# Shaping a nanobody against a DUF721 protein from Inhella

The target is a DUF721 domain-containing protein from Inhella, possibly just one domain of it. The site is a largely nonpolar patch of helix and loop surrounding a glutamine.

Target sequence: MSGPRYLHRPLRPTVPAAVPVSQALQAHAGLVHLTQMAQAAQARLTTVKKGLPVSMHGSLVAGAVDEEGWTLLVTSAAAAAKLRQFQPQLQALLQARFGPGLLRIKRTV

Starting nanobody (VHH): QVQLQESGGGLVQPGGSLRLSCAASGSISSFFLIGWYRQPPGKQREWVATIFQEDIIAYADSVKGRFAISRDNAKNTVYLQMNDLKPEDTAVYYCNALTSSGLSWGQGTQVTVSS

Co-folded model of the target and the binder:
């Protein structure tokens, strides 16, 4: 991953030795959680792609996974409208693998 | 554009069985999904069952355990075996498919479950 460093700006005006161990452990737990959420979102996207032509795969982006379900982000209005026609089938495909949940199809900017 | 033709509908008593067929003009082995919707009288069309590639199958909750979807690639035909039919299964049943050329629908076949 060549993205931004996981070192982030909410650092206090810290002397390095002043950070409590509990704060450091919570920061590590937060990174593990974000990584697990990203992996879960990618797994849902991979599953959805199995029900779609390869030509449609490039317009799809993994969205949030939360307690209500899953978001599939789509890069164009035309692709989103087309995918909404299959929302029940794609939702059922995801439910078969990942349990109860709602599939939300949303357009990216 | 793929042509789809449903058949096998009819009048049946509650508890009875019917098998619907959907014949395709193209090779169904190349389809990304193929399945069934139904439109009950005075209601919106609702999803029933779908076969995805790799024979992954999904059913609507209302038909699980009573309906079985299957395909015969040699005959380019998809089937919906409907068992233990109930009056609420009364509808026009439509076959649909997603191919590289887009979404296609059949014209529908009437199923009526009545005593």
């Amino acid at each position: 991953m060549s993205g931004p460093r996981y070192l982030h700006r909410p650092l206090r005006p810290t002397v390095p030795a002043a950070v409590p161990v509990s704060q450091a452990l919570q920061a590590h737990a937060g990174l593990v959680h974000l990584t697990q959420m990203a992996q879960a979102a990618q797994a849902r996207l991979t599953t959805v792609k199995k029900g779609l032509p390869v030509s449609m795969h490039g317009s799809l982006v993994a969205g949030a996974v939360d307690e209500e379900g899953w978001t599939l982000l789509v890069t164009s209005a035309a692709a989103a409208a087309k995918l909404r026609q299959f929302q029940p089938q794609l939702q059922a495909l995801l439910q078969a693998r990942f349990g109860p949940g709602l599939l939300r199809i949303k357009r990216t900017v | 554009q793929v042509q789809l033709q449903e058949s096998g509908g009819g009048l049946v008593q509650p508890g009875g069985s019917l098998r619907l067929s959907c014949a395709a003009s193209g090779s169904i082995s190349s389809f990304f999904l193929i399945g069934w919707y139904r439109q009950p009288p005075g209601k919106q069309r609702e999803w029933v069952a779908t076969i995805f590639q790799e024979d992954i199958i999904a059913y609507a909750d209302s038909v699980k355990g009573r309906f079985a979807i299957s395909r015969d690639n040699a005959k380019n035909t998809v089937y919906l075996q409907m068992n233990d039919l109930k009056p609420e299964d009364t509808a026009v049943y439509y076959c649909n498919a997603l191919t590289s050329s887009g979404l296609s629908w059949g014209q529908g076949t009437q199923v009526t479950v009545s005593s």

Residues are numbered sequentially along each chain, without an antibody numbering scheme. Every structure and binding outcome here comes from computation, and none is measured.

At the start, binder Phe32 in CDR1 and Leu98 in CDR3 rest on the target's loop residues Leu52 and Pro53, while binder Leu98 and Leu103 meet target Phe86. The binder's framework (Tyr37, Trp47) and CDR2 (Thr50, Phe52, Ile56, Ala58) cover a helical face made of target Pro88, Gln89, Ala92 and Leu93. All edits are to the binder.

## Trial 1: Phe32Leu

Phe32Leu, in CDR1, reduces predicted binding. The phenylalanine lies against target Leu52 and Pro53, and a smaller side chain may cover that loop less well. The variant cannot be placed reliably, so its contacts are unknown. The starting design remains the running best.

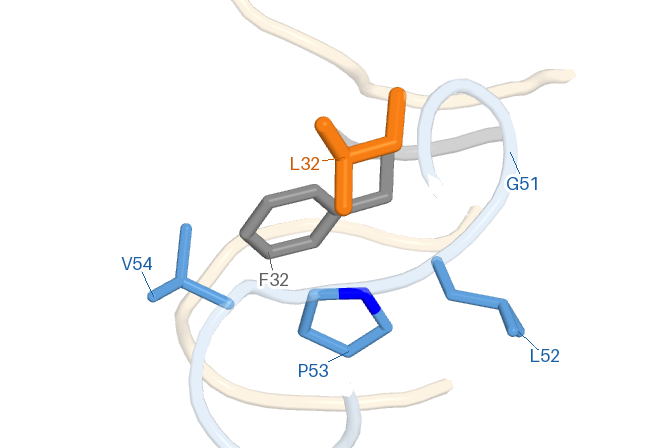
Phe32Leu beside target Leu52 and Pro53, with the old side chain gray, the new one orange and target residues blue. In every panel, a dashed line is a polar contact in that particular model; the text counts only contacts that most of the models share.

## Trial 2: Phe32Trp, Thr50Asp and Phe52Leu

Together, Phe32Trp, Thr50Asp and Phe52Leu give a poorer predicted binder, and all are dropped. They enlarge the ring beside the target loop, put a charge where threonine meets target Gln89, and remove the ring lying on target Gln89 and Leu93. The new pose is uncertain, and no single edit can be blamed.

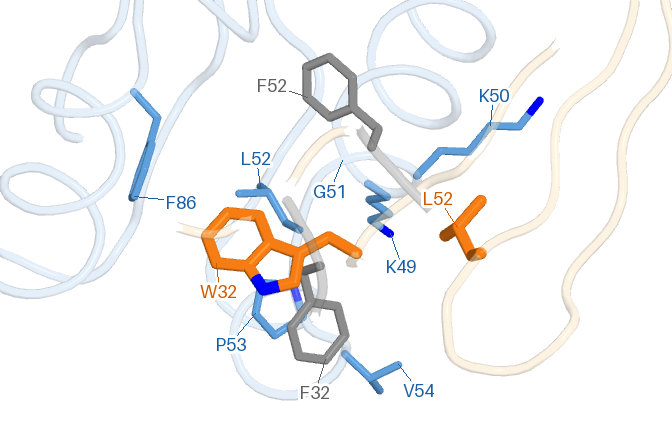
Phe32Trp and Phe52Leu, with target Lys49 through Val54 and Phe86.

## Trial 3: Leu33Asn

With Leu33Asn in CDR1, predicted binding is essentially unchanged. Leucine only grazes target Gly51 and Gln89, and asparagine grazes Gly51 alone. Binder Thr50 also stops packing against target Gln89. The leucine probably offers little to lose, and the running best stays as it is.

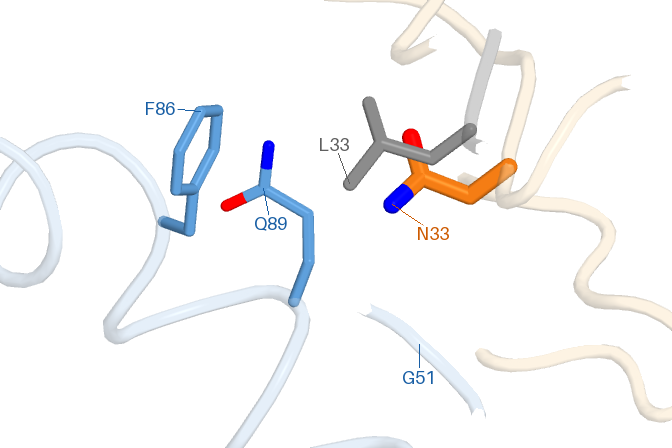
Leu33Asn near target Gly51, Phe86 and Gln89.

## Trial 4: Phe52Asn

Predicted affinity is lower after Phe52Asn in CDR2. The ring gives target Gln89 and Leu93 a broad nonpolar surface, which a short polar amide probably cannot replace. The variant has no dependable placement, and phenylalanine stays.

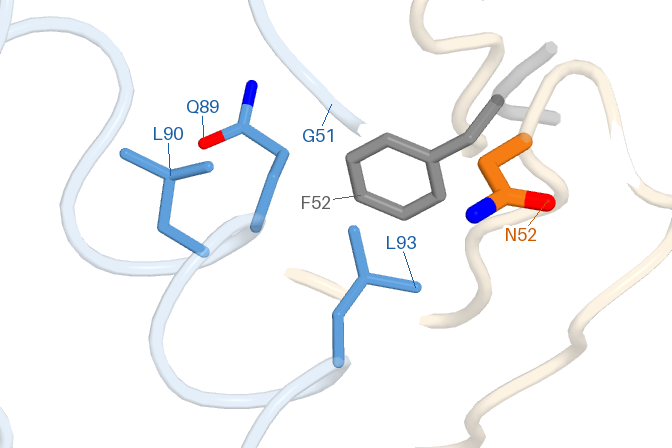
Phe52Asn with target Gln89, Leu90 and Leu93.

## Trial 5: Thr50Ala

Thr50Ala, also in CDR2, makes a poorer predicted binder and is not kept. Threonine sits against target Gln89. Alanine lacks its hydroxyl and one methyl group and may leave a gap, though the model is too uncertain to show one.

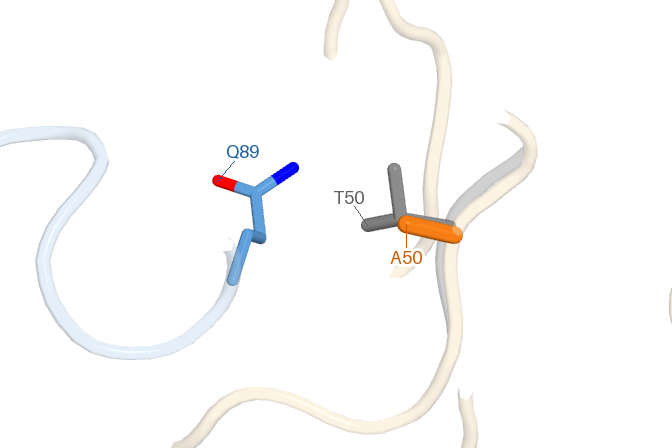
Thr50Ala next to target Gln89.

## Trial 6: Leu33Arg

Leu33Arg improves predicted binding, and this design becomes the running best. Where leucine merely brushes target Gly51 and Gln89, arginine packs against both and hydrogen bonds to the Gly51 backbone. Its long chain ends in hydrogen bond donors suited to a backbone carbonyl, a plausible source of the gain.

Other binder residues adjust. Thr50 gains a hydrogen bond to target Gln89, while packing is lost between Phe32 and target Leu52, Tyr37 and target Gln89, and Leu98 and target Phe86.

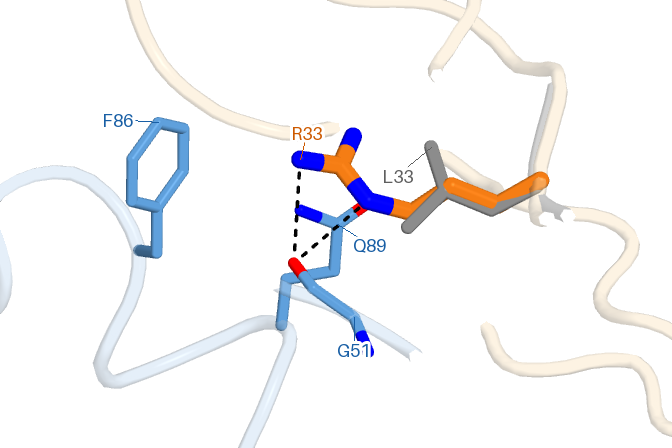
Leu33Arg with target Gly51, Phe86 and Gln89, the old binder overlaid on the new pose.

## Trial 7: Phe32Thr, Thr50Ser and Phe52Trp

Combining Phe32Thr, Thr50Ser and Phe52Trp lowers predicted affinity, so none is carried forward. In the running best, binder Phe32 only skims target Lys50, whereas Thr50 bonds to target Gln89 and Phe52 covers target Gln89 and Leu93. Losing threonine's methyl or enlarging the ring could disturb that fit, but the edits are not separated and the resulting pose is unclear.

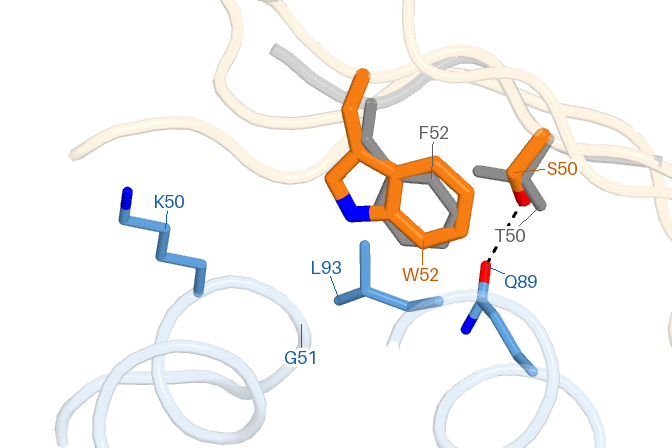
Phe52Trp and Thr50Ser near target Gln89 and Leu93.

## Trial 8: Leu98Val

Predicted binding is greatly reduced by Leu98Val in CDR3. Leucine now nestles against target Gly51, Leu52 and Pro53. Valine is also nonpolar but one carbon shorter, so it may fail to reach the loop. No trustworthy pose emerges, and leucine is retained.

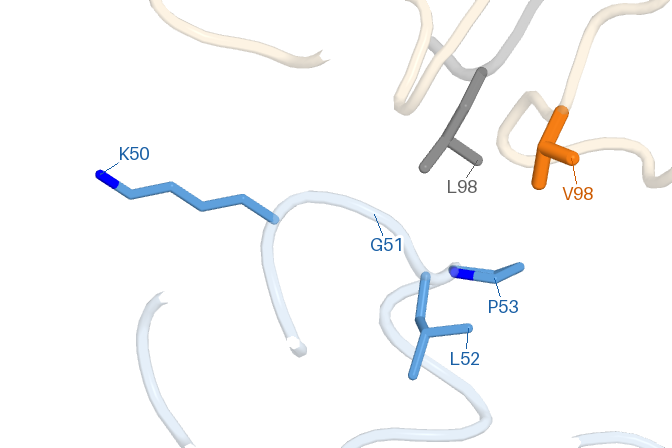
Leu98Val beside target Gly51, Leu52 and Pro53.

## Trial 9: Phe52Pro

Phe52Pro yields a far poorer predicted binder and is discarded. It takes away the ring resting on target Gln89 and Leu93. Proline also restricts the backbone and might distort CDR2, although the variant's placement is too doubtful to tell.

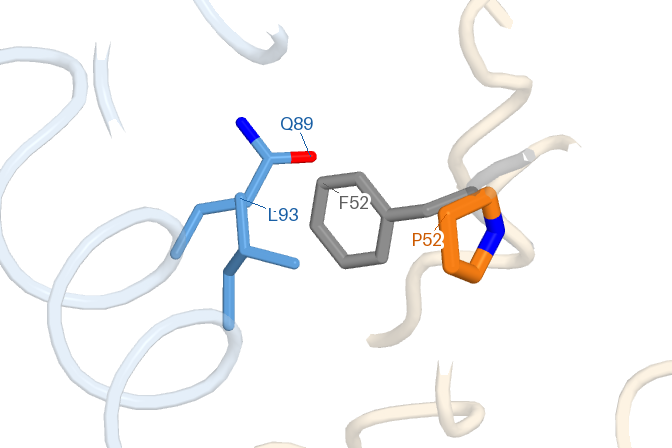
Phe52Pro overlaid on the earlier design's pose, with target Gln89 and Leu93.

## Trial 10: Leu98Tyr

With Leu98Tyr, predicted affinity is much lower. A bulky, rigid ring may not fit where leucine meets target Gly51, Leu52 and Pro53. The tyrosine's own contacts cannot be established, and the running best stands.

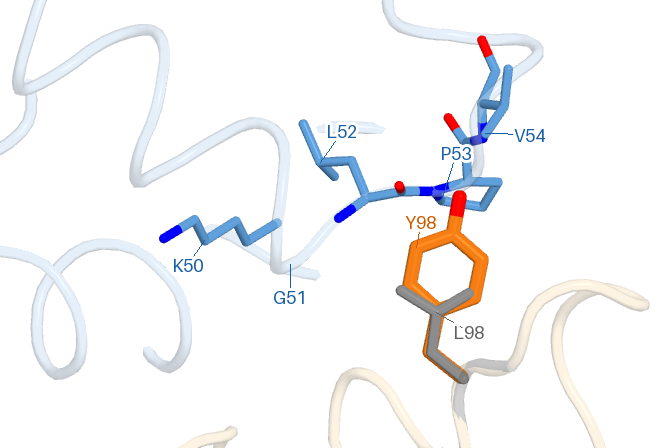
Leu98Tyr overlaid on the earlier design's pose, with target Lys50 through Val54.

## Trial 11: Leu98Thr

Leu98Thr sharply reduces predicted binding and is set aside. Leucine's contacts with the target loop give way to an unresolved arrangement. Threonine is as short as valine and more polar. Taken together, the three replacements suggest that the loop needs a nonpolar partner of about leucine's size and shape.

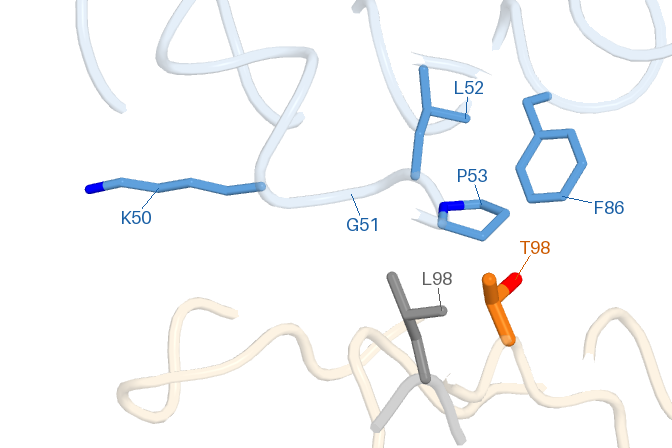
Leu98Thr with target Gly51, Leu52, Pro53 and Phe86.

## Trial 12: Phe52Tyr

The Phe52Tyr variant is a much poorer predicted binder, so phenylalanine remains. The edit adds only a hydroxyl to the ring that contacts target Gln89 and Leu93. That group may lack room or a hydrogen bond partner, but there is no reliable pose to check.

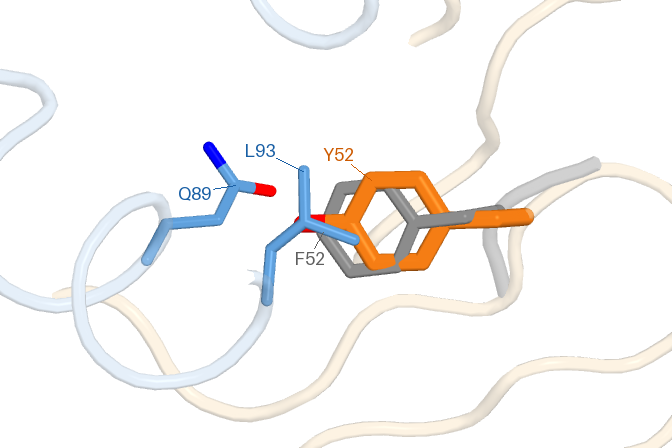
Phe52Tyr superimposed on the earlier design's pose, beside target Gln89 and Leu93.

## Trial 13: Arg33Lys

Arg33Lys leaves predicted affinity far lower, and arginine is kept. Lysine preserves the positive charge, yet the variant finds no convincing position on the target. Arginine's longer reach and flat guanidinium group probably matter for bonding to the target's Gly51 backbone and lying against its Gln89.

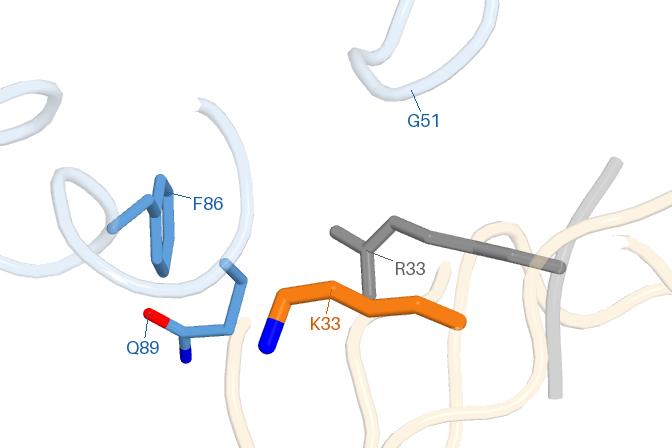
Arg33Lys near target Gly51, Phe86 and Gln89.

## Trial 14: Phe52Asp

Predicted binding is reduced with Phe52Asp, which is not adopted. A small charged group is probably a poor substitute for a ring against target Gln89 and Leu93. Its placement is uncertain, and the contacts do not explain why it costs less than tyrosine.

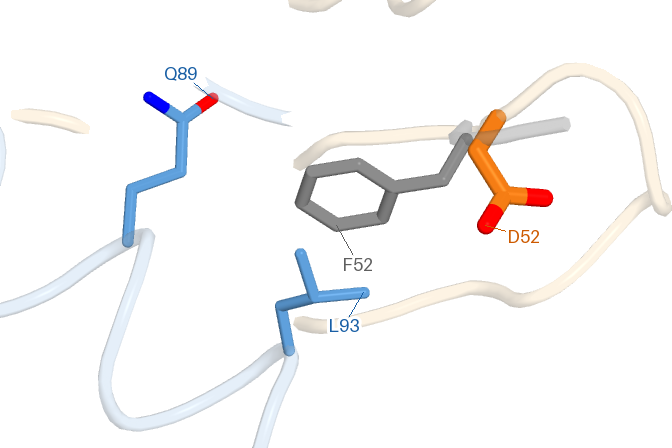
Phe52Asp superimposed on the earlier design's pose, with target Gln89 and Leu93.

## Trial 15: Phe32Pro

Phe32Pro gives a better predicted binder and joins Arg33 in the running best. Both side chains make only glancing contact with target Lys50, so contacts do not explain the gain. Proline may steady CDR1 beside binder Arg33. Leucine in trial 1 replaces a ring still packed on the target loop, which may account for the different outcomes.

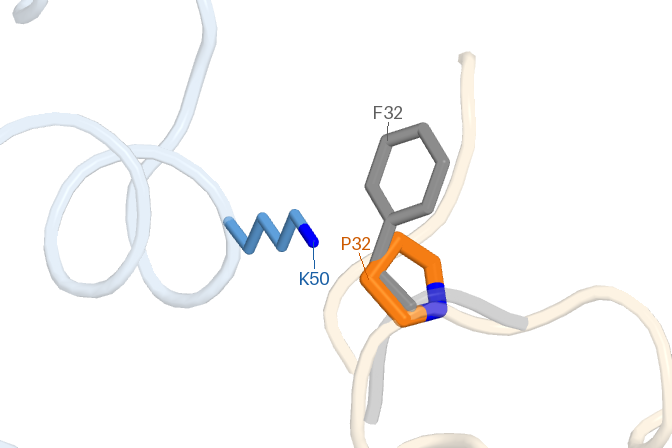
Phe32Pro next to target Lys50.

## Trial 16: Glu54Asp, Ala58Ile and Ser100Asp

With Glu54Asp and Ala58Ile in CDR2 and Ser100Asp in CDR3, predicted affinity is higher, and all three are kept. Binder Ala58 reaches only target Ala92, while the larger isoleucine spans target Gln89, Ala92 and Leu93. Binder Glu54 has no lasting contact, and Asp54 just brushes target Lys50. Neither side chain at binder position 100 steadily touches the target. A hydrogen bond that binder Arg33 makes to target Gln89 in the preceding design is lost.

Wider nonpolar coverage of the helix is a plausible explanation, but no variant isolates any of the three edits.

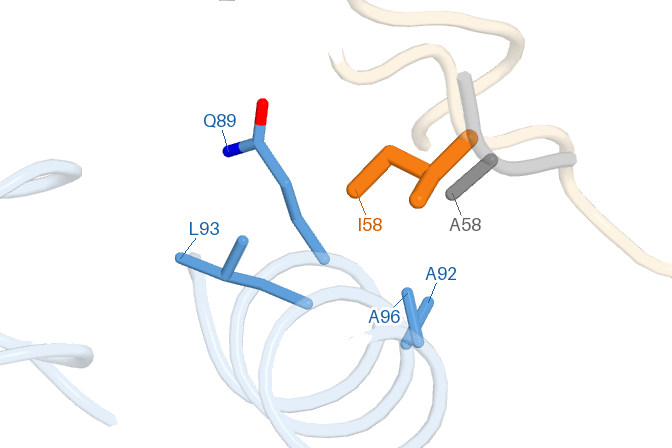
Ala58Ile with target Gln89, Ala92, Leu93 and Ala96.

## The final design

The overall best is the design from trial 16, a far better predicted binder than the start, with an interface modelled at moderate confidence. It carries Phe32Pro, Leu33Arg, Glu54Asp, Ala58Ile and Ser100Asp.

Final sequence: QVQLQESGGGLVQPGGSLRLSCAASGSISSFPRIGWYRQPPGKQREWVATIFQDDIIIYADSVKGRFAISRDNAKNTVYLQMNDLKPEDTAVYYCNALTDSGLSWGQGTQVTVSS

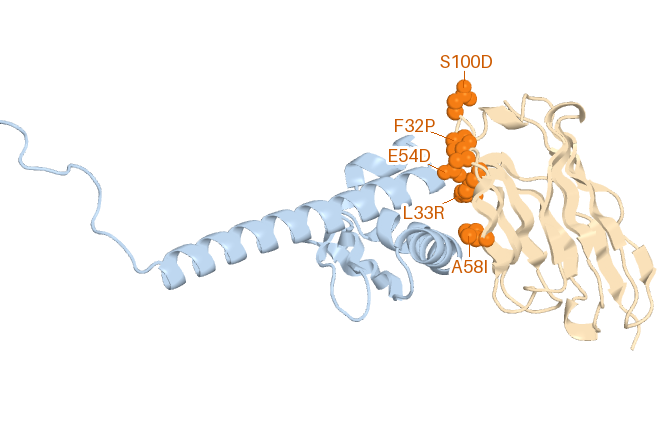
The final complex, with the target pale blue, the binder pale orange and side chains that differ from the start as orange spheres.

## What this target wants

Around target Gly51, Leu52 and Pro53, the predictions favor arginine at binder position 33, bonding to the Gly51 backbone, and leucine at 98, covering all three. Binder Leu103 adds nonpolar contact with target Pro53 and Phe86.

On the helical face, they favor threonine at binder position 50 to bond with target Gln89, and phenylalanine at 52 against target Leu93. Isoleucine at 58 broadens the contact, though it is tested only alongside other edits. The framework contributes through Tyr37, bonded to target Gln89, and Trp47, spread over target Pro88, Gln89 and Ala92. Like Leu103, these two are never varied.

The predictions argue against shortening binder Leu98 or giving it a ring, trimming Thr50 to alanine, and putting polar residues or proline at binder position 52. Even the conservative Arg33Lys and Phe52Tyr greatly reduce predicted binding. The gains come from editing positions that have little contact in the running best, while leaving closely fitted side chains in place.